Designing a minibinder against a Copia-like N-terminal domain

A histidine, the middle one of three in a row, stands out on the largely helical surface this binder covers. The target is a retrotransposon Copia-like N-terminal domain-containing protein from Solanaceae, and the binder has 93 residues. All structures and binding outcomes here are computer predictions, and none has been measured.

Target sequence: MSNLSKLEFVALDVTGKNYLSWVLNAEIHLAAKGFDATITQGNEASSQDKAKTMIFIHHHLDEGLKIEYLTVKDSLELWTDLKERYDHLKATMLPTARYE

Starting binder: EKELKDLSKKEIKKNKKLIEKAAKKLIKKKLGKDVEELEIDWDSVVARQDDKNLEVMGLISFDGNAYWIMTIIDKKTGKLKKKAYINQLPKDN

Co-folded model of the target and the binder:
Amino acid sequence: MSNLSKLEFVALDVTGKNYLSWVLNAEIHLAAKGFDATITQGNEASSQDKAKTMIFIHHHLDEGLKIEYLTVKDSLELWTDLKERYDHLKATMLPTARYE
Amino acid sequence: EKELKDLSKKEIKKNKKLIEKAAKKLIKKKLGKDVEELEIDWDSVVARQDDKNLEVMGLISFDGNAYWIMTIIDKKTGKLKKKAYINQLPKDN
Repeated sequence: MSNLSKLEFVALDVTGKNYLSWVLNAEIHLAAKGFDATITQGNEASSQDKAKTMIFIHHHLDEGLKIEYLTVKDSLELWTDLKERYDHLKATMLPTARYE
Repeated sequence: EKELKDLSKKEIKKNKKLIEKAAKKLIKKKLGKDVEELEIDWDSVVARQDDKNLEVMGLISFDGNAYWIMTIIDKKTGKLKKKAYINQLPKDN
């Protein structure tokens, strides 16, 4: 298995249908690269490590998503914005059943 | 024509001159500077291509500052496409 700039896993679909799989894979690969701090709240990661994380995340986005997030300049911000956009898929399954 | 194909590190090395030329054009176009000593962090560079275009992202530095770039390059002419971005990295404390 090569990580020589080729995709290691499927790019995030604009609909978010693969978000849960995508986020797990992205976290695993970022941790393997030593970049897990760059997506952690309150981190003191270097600006270069954050930029490398930005490149990694963008490389694993569908082209439409890549364009939409080009102006985001921080890796934690990008990670958080994607989570806020797509993490609701988990939340839509639980709250209604609990209040019945 | 639509699907961009990922480049390996070996394929990126074969495009070094094209990428260097494009980075200098990007700096000139976006920042108005002619750069003599441009450093490219080749380990950070990822790229995709089709028949005509090379899409590249990576880290560069010049004049004591580091930048994140993203651009699409016409492979024949080295001309930059509309999706050309350069963002300066903040200084570390």

That histidine is the target's His59, initially touched by Val46, Arg48 and Met57 from the binder's strands. Changes are always in the binder, and each round starts from the best design so far, called the template.

Round 1 changes proline 90 to methionine and aspartate 92 to glutamate, and scores below the template. Both positions, in the C-terminal loop, still hydrogen-bond to the target's Ser47, but they lose their packing against its Ser46 and Ser47, and the bond to the Ser47 backbone goes too. Longer side chains may fit poorly against these small serines.

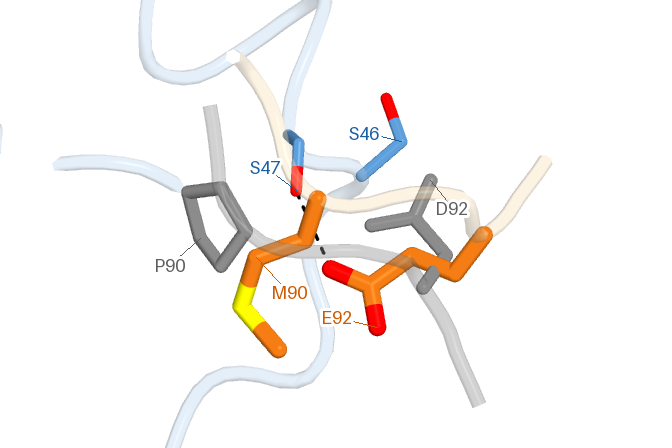
Proline 90 to methionine and aspartate 92 to glutamate, with old side chains gray, new ones orange and target Ser46 and Ser47 blue. Only one of the repeated predictions is pictured each time, with dashes for its possible hydrogen bonds; the description keeps to bonds found in a majority of the models.

Round 2, aspartate 6 to leucine with leucine 59 to isoleucine, is predicted to impair binding. Position 6, on the first strand, trades a hydrogen bond to the target's Leu7 backbone for packing on its His59. The isoleucine, on the third strand, keeps the same neighbours, while binder Arg48 loses its salt bridge to target Glu63. The lost polar contacts may be the cost.

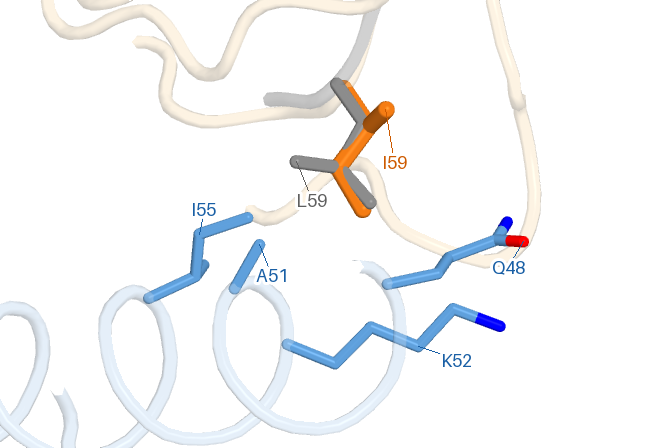
Leucine 59 to isoleucine beside target Gln48, Ala51, Lys52 and Ile55.

Round 3 takes aspartate 6 to lysine and valine 46 to glutamate, and the predicted effect is negative. The lysine gives up the backbone bond and rests on target His59. On the second strand, the glutamate inherits valine's contacts with target Ile55 and His59, probably an uncomfortable place for a charge.

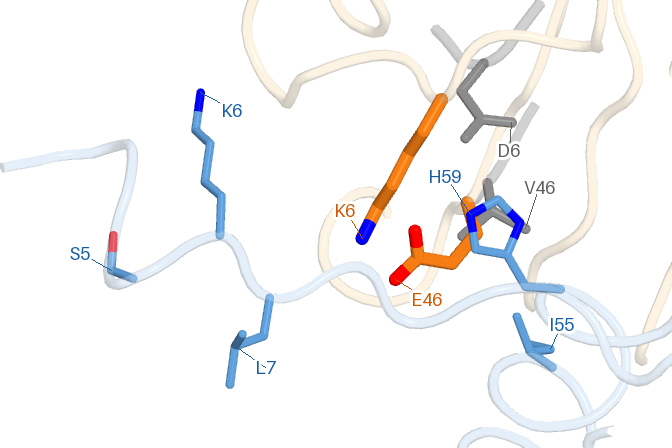
Valine 46 to glutamate and aspartate 6 to lysine near target Leu7, Ile55 and His59.

In round 4, serine 44 to glutamate plus aspartate 92 to serine is computed to be unfavorable. The original loop residues touch the target at Lys52 and at Ser46 and Ser47, respectively. The variant cannot be placed reliably, so there are no new contacts to interpret.

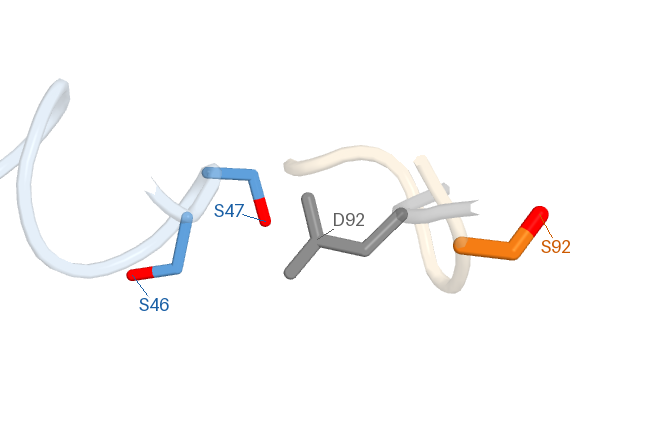
Aspartate 92 to serine beside target Ser46 and Ser47.

Round 5 combines serine 44 to phenylalanine with methionine 70 to glutamine and scores far below the template. Its binding position is uncertain. A bulky ring might crowd target Lys52, and a polar amide on the fourth strand might poorly replace methionine's packing against target Lys66 and Leu70.

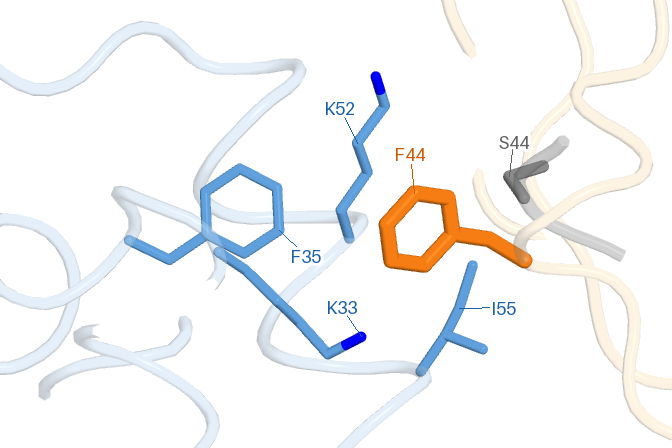
Serine 44 to phenylalanine near target Lys33, Phe35, Lys52 and Ile55.

With glutamate 55 to tyrosine and alanine 66 to histidine, the round 6 design is expected to be a weaker binder. The third strand loses its salt bridge to target Lys66, and the tyrosine only grazes target Glu63. The histidine reaches target Gln48, where alanine had no lasting contact, but this apparently does not compensate.

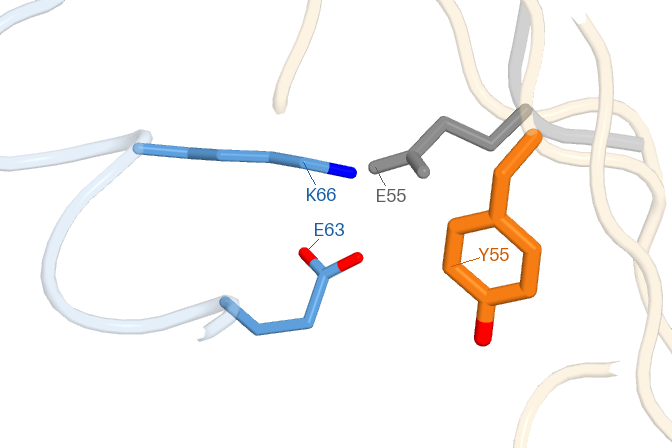
Glutamate 55 to tyrosine beside target Glu63 and Lys66.

Round 7 pairs aspartate 6 to lysine with lysine 83 to arginine and is predicted to improve binding. In place of the old backbone bond, binder Lys6 forms a salt bridge with the target's Glu8, lies against its His59 and hydrogen-bonds to its His60. The loop arginine still touches target Ile67 and takes over the salt bridge to target Glu63 from binder Arg48. The same lysine appeared in round 3, so the accompanying change matters. Both changes enter the template.

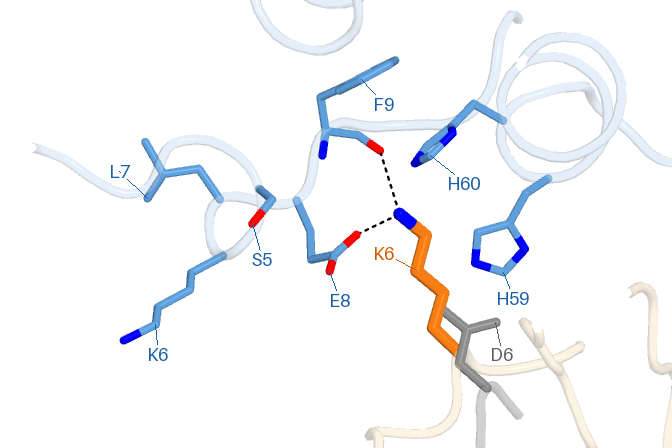
Aspartate 6 to lysine near target Leu7, Glu8, His59 and His60.

Round 8 changes arginine 48 to tyrosine and aspartate 92 to asparagine, with a strongly negative predicted effect. The old residues hydrogen-bond to the target backbone at His59 and Ser47, respectively. Disturbing both sites may be too much, though no dependable arrangement emerges to confirm it.

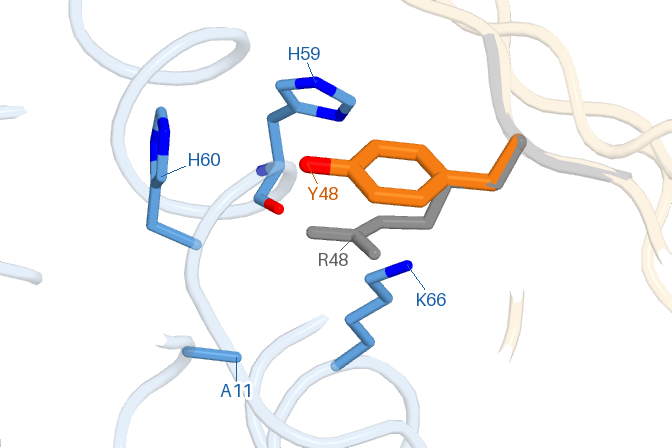
Arginine 48 to tyrosine, overlaid on the template's pose, near target His59, His60 and Lys66.

Round 9, glutamate 3 to phenylalanine with arginine 48 to glutamine, scores above the template. Position 3 has no stable target contact before or after. The glutamine, on the second strand, stays against target His59 and swaps the bond to that backbone for one to target Glu63, while binder Met57 gains contact with target Ile55. Removing a positive charge near target Lys66 plausibly helps. Both changes are kept.

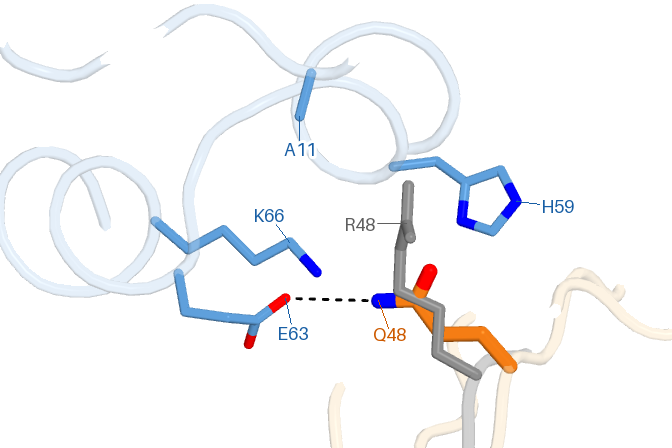
Arginine 48 to glutamine near target His59, Glu63 and Lys66.

In round 10, lysine 6 to arginine and leucine 59 to tyrosine are computed to be highly unfavorable. The lysine engages target His59 and His60, and the leucine nestles among target Gln48, Lys52 and Ile55. Tyrosine may be too large there, but the variant's placement is too uncertain to tell.

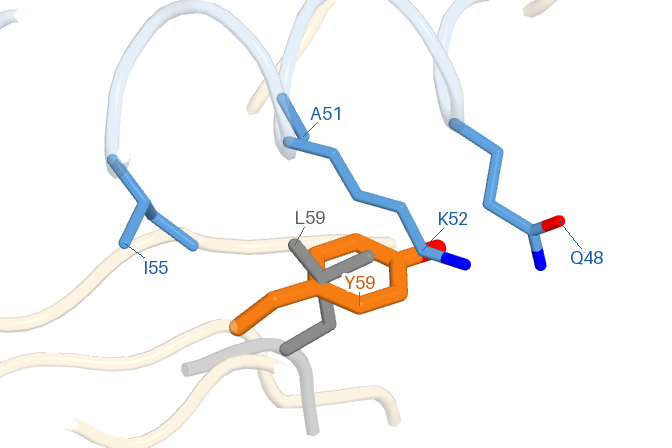
Leucine 59 to tyrosine beside target Gln48, Ala51, Lys52 and Ile55.

Round 11 takes arginine 83 to phenylalanine and aspartate 92 to serine, and is predicted to impair binding severely. The complex is not modelled with confidence. Phenylalanine cannot keep the salt bridge to target Glu63, however, and serine may not reproduce aspartate's hold on target Ser47.

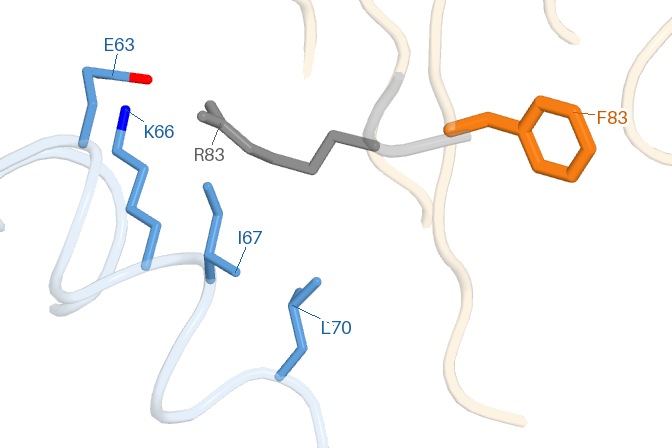
Arginine 83 to phenylalanine, overlaid on the template's pose, near target Glu63, Lys66, Ile67 and Leu70.

Round 12, asparagine 87 to aspartate with proline 90 to glycine, scores below the template. Position 87, on the fifth strand, adds a salt bridge to its packing on target Lys73. Glycine hardly reaches target Ser47, though, and binder Asp92 loses part of its grip on the two serines. A more flexible loop may outweigh the new charge pair.

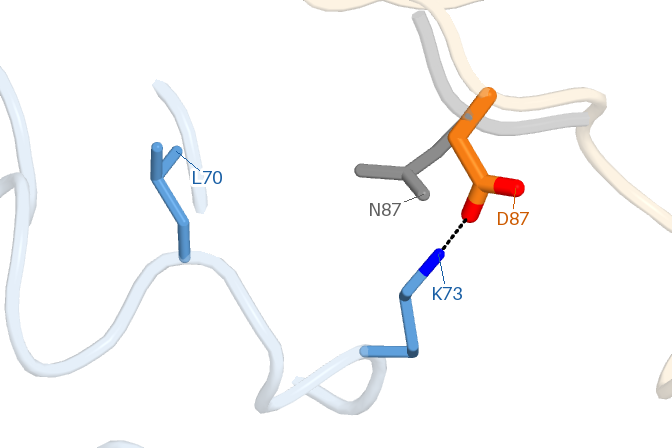
Asparagine 87 to aspartate beside target Leu70 and Lys73.

Methionine 57 to isoleucine and aspartate 92 to asparagine, in round 13, are expected to give a much weaker binder. From the third strand, methionine spans target Ile55, His58 and His59, which a shorter, branched residue may not manage. The aspartate's bonds to target Ser47 are also at risk, and without a trustworthy structure the cause stays open.

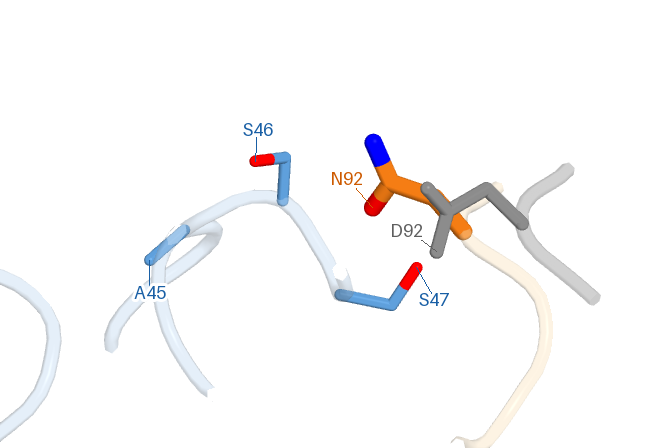
Aspartate 92 to asparagine beside target Ala45, Ser46 and Ser47.

Round 14 changes arginine 83 to lysine and leucine 89 to methionine, and scores far below the template. Lysine touches target Ile67 but lacks arginine's salt bridge to target Glu63, a plausible loss given round 7. Loop position 89 also shifts from target Ser47 to Gln48 while staying on Ala51, and binder Met70 moves from target His58 to Lys66.

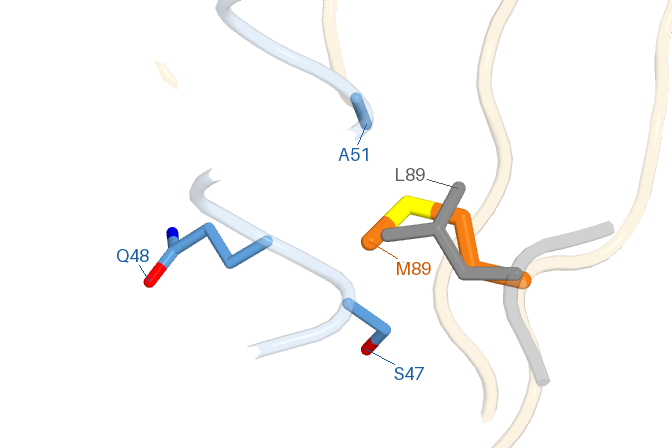
Leucine 89 to methionine beside target Ser47, Gln48 and Ala51.

For round 15, glutamate 1 to arginine with valine 46 to isoleucine, the predicted effect is strongly negative. Position 1 has no persistent contact either way, and isoleucine touches target Ile55 and His59 just as valine does. Yet binder Lys6 and Gln48 lose their hydrogen bonds to target His60 and Glu63, so the extra bulk may nudge the surfaces apart.

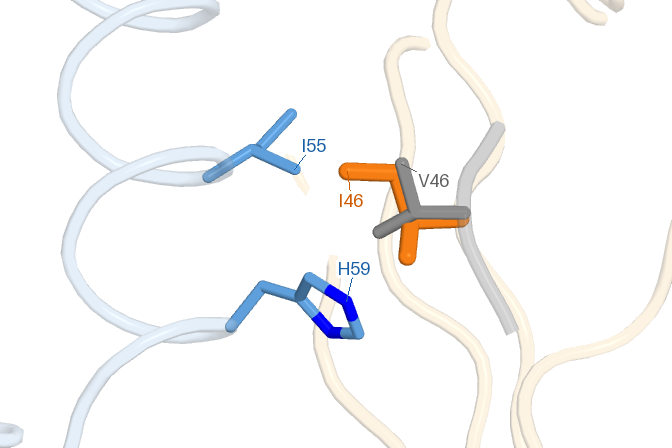
Valine 46 to isoleucine beside target Ile55 and His59.

Round 16 combines aspartate 41 to glutamine with glutamate 55 to tyrosine and is computed to be very unfavorable. Loop position 41 moves its hydrogen bond from target Gln48 to Lys52. The tyrosine forfeits the salt bridge to target Lys66 and bonds to target Glu63, perhaps displacing binder Gln48 and Arg83, which both lose their links to it.

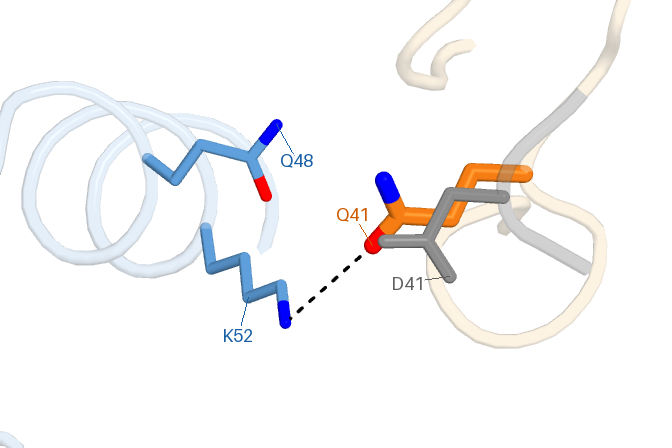
Aspartate 41 to glutamine beside target Gln48 and Lys52.

Round 17, leucine 4 to aspartate with aspartate 41 to glutamate, is predicted to improve binding. Glutamate keeps the hydrogen bond to target Gln48 and adds a salt bridge to target Lys52, probably because it has both reach and charge. Position 4 leaves target Glu63, and binder Phe3 packs there instead. Both changes are carried forward.

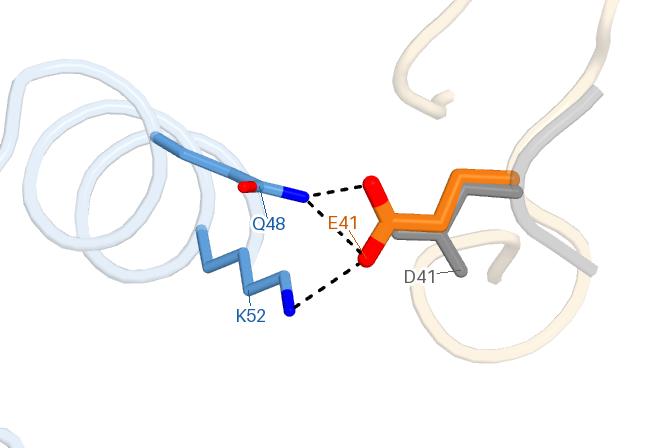
Aspartate 41 to glutamate beside target Gln48 and Lys52.

Round 18 takes glutamate 1 to methionine and lysine 16 to glutamate, and scores below the template. Position 1 loses a glancing touch on target Glu63, and position 16, on the helix, has no steady contact in either form. The binder shifts toward the target's Leu4 and Ser5, losing the contacts of its Phe3 with target Glu63 and its Lys6 with target His59 and His60. The changed residues' own contacts do not explain the shift.

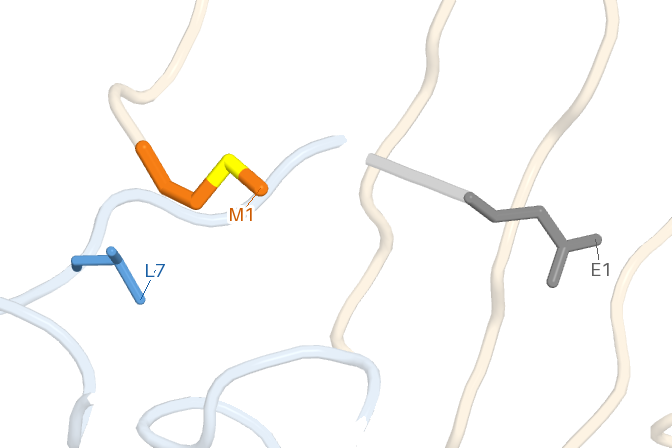
Glutamate 1 to methionine near target Leu7, with the old binder overlaid on the new pose.

The best design comes from round 17 and scores far above the start. It carries glutamate 3 to phenylalanine, leucine 4 to aspartate, aspartate 6 to lysine, aspartate 41 to glutamate, arginine 48 to glutamine and lysine 83 to arginine, and its interface is predicted with confidence.

Final binder: EKFDKKLSKKEIKKNKKLIEKAAKKLIKKKLGKDVEELEIEWDSVVAQQDDKNLEVMGLISFDGNAYWIMTIIDKKTGKLKKRAYINQLPKDN

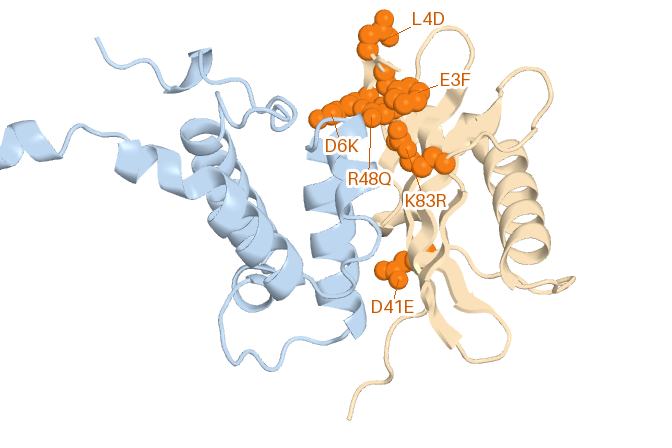
The final complex, with the target pale blue, the binder pale orange and side chains that differ from the start as orange spheres.

Since the changes come in pairs, what this target wants at any one position is an inference. The predictions favor a hydrophobic sheet face, with binder Val46, Met57, Leu59, Trp68 and Met70 covering target Ile55, His58, His59 and Leu70. Around it they favor well-matched polar partners: binder Lys6 for target His60, Glu41 for target Gln48 and Lys52, Glu55 for target Lys66, and a neutral Gln48 with a positive Arg83 for target Glu63. In the binder's tail, they favor a rigid Pro90 and a short, acidic Asp92 against target Ser47.

The predictions argue against adding bulk, charge or different branching to the hydrophobic face, enlarging binder Ser44, or putting tyrosine in place of binder Glu55. They also argue for leaving binder Asp92 alone, as every design that replaces it scores below its template.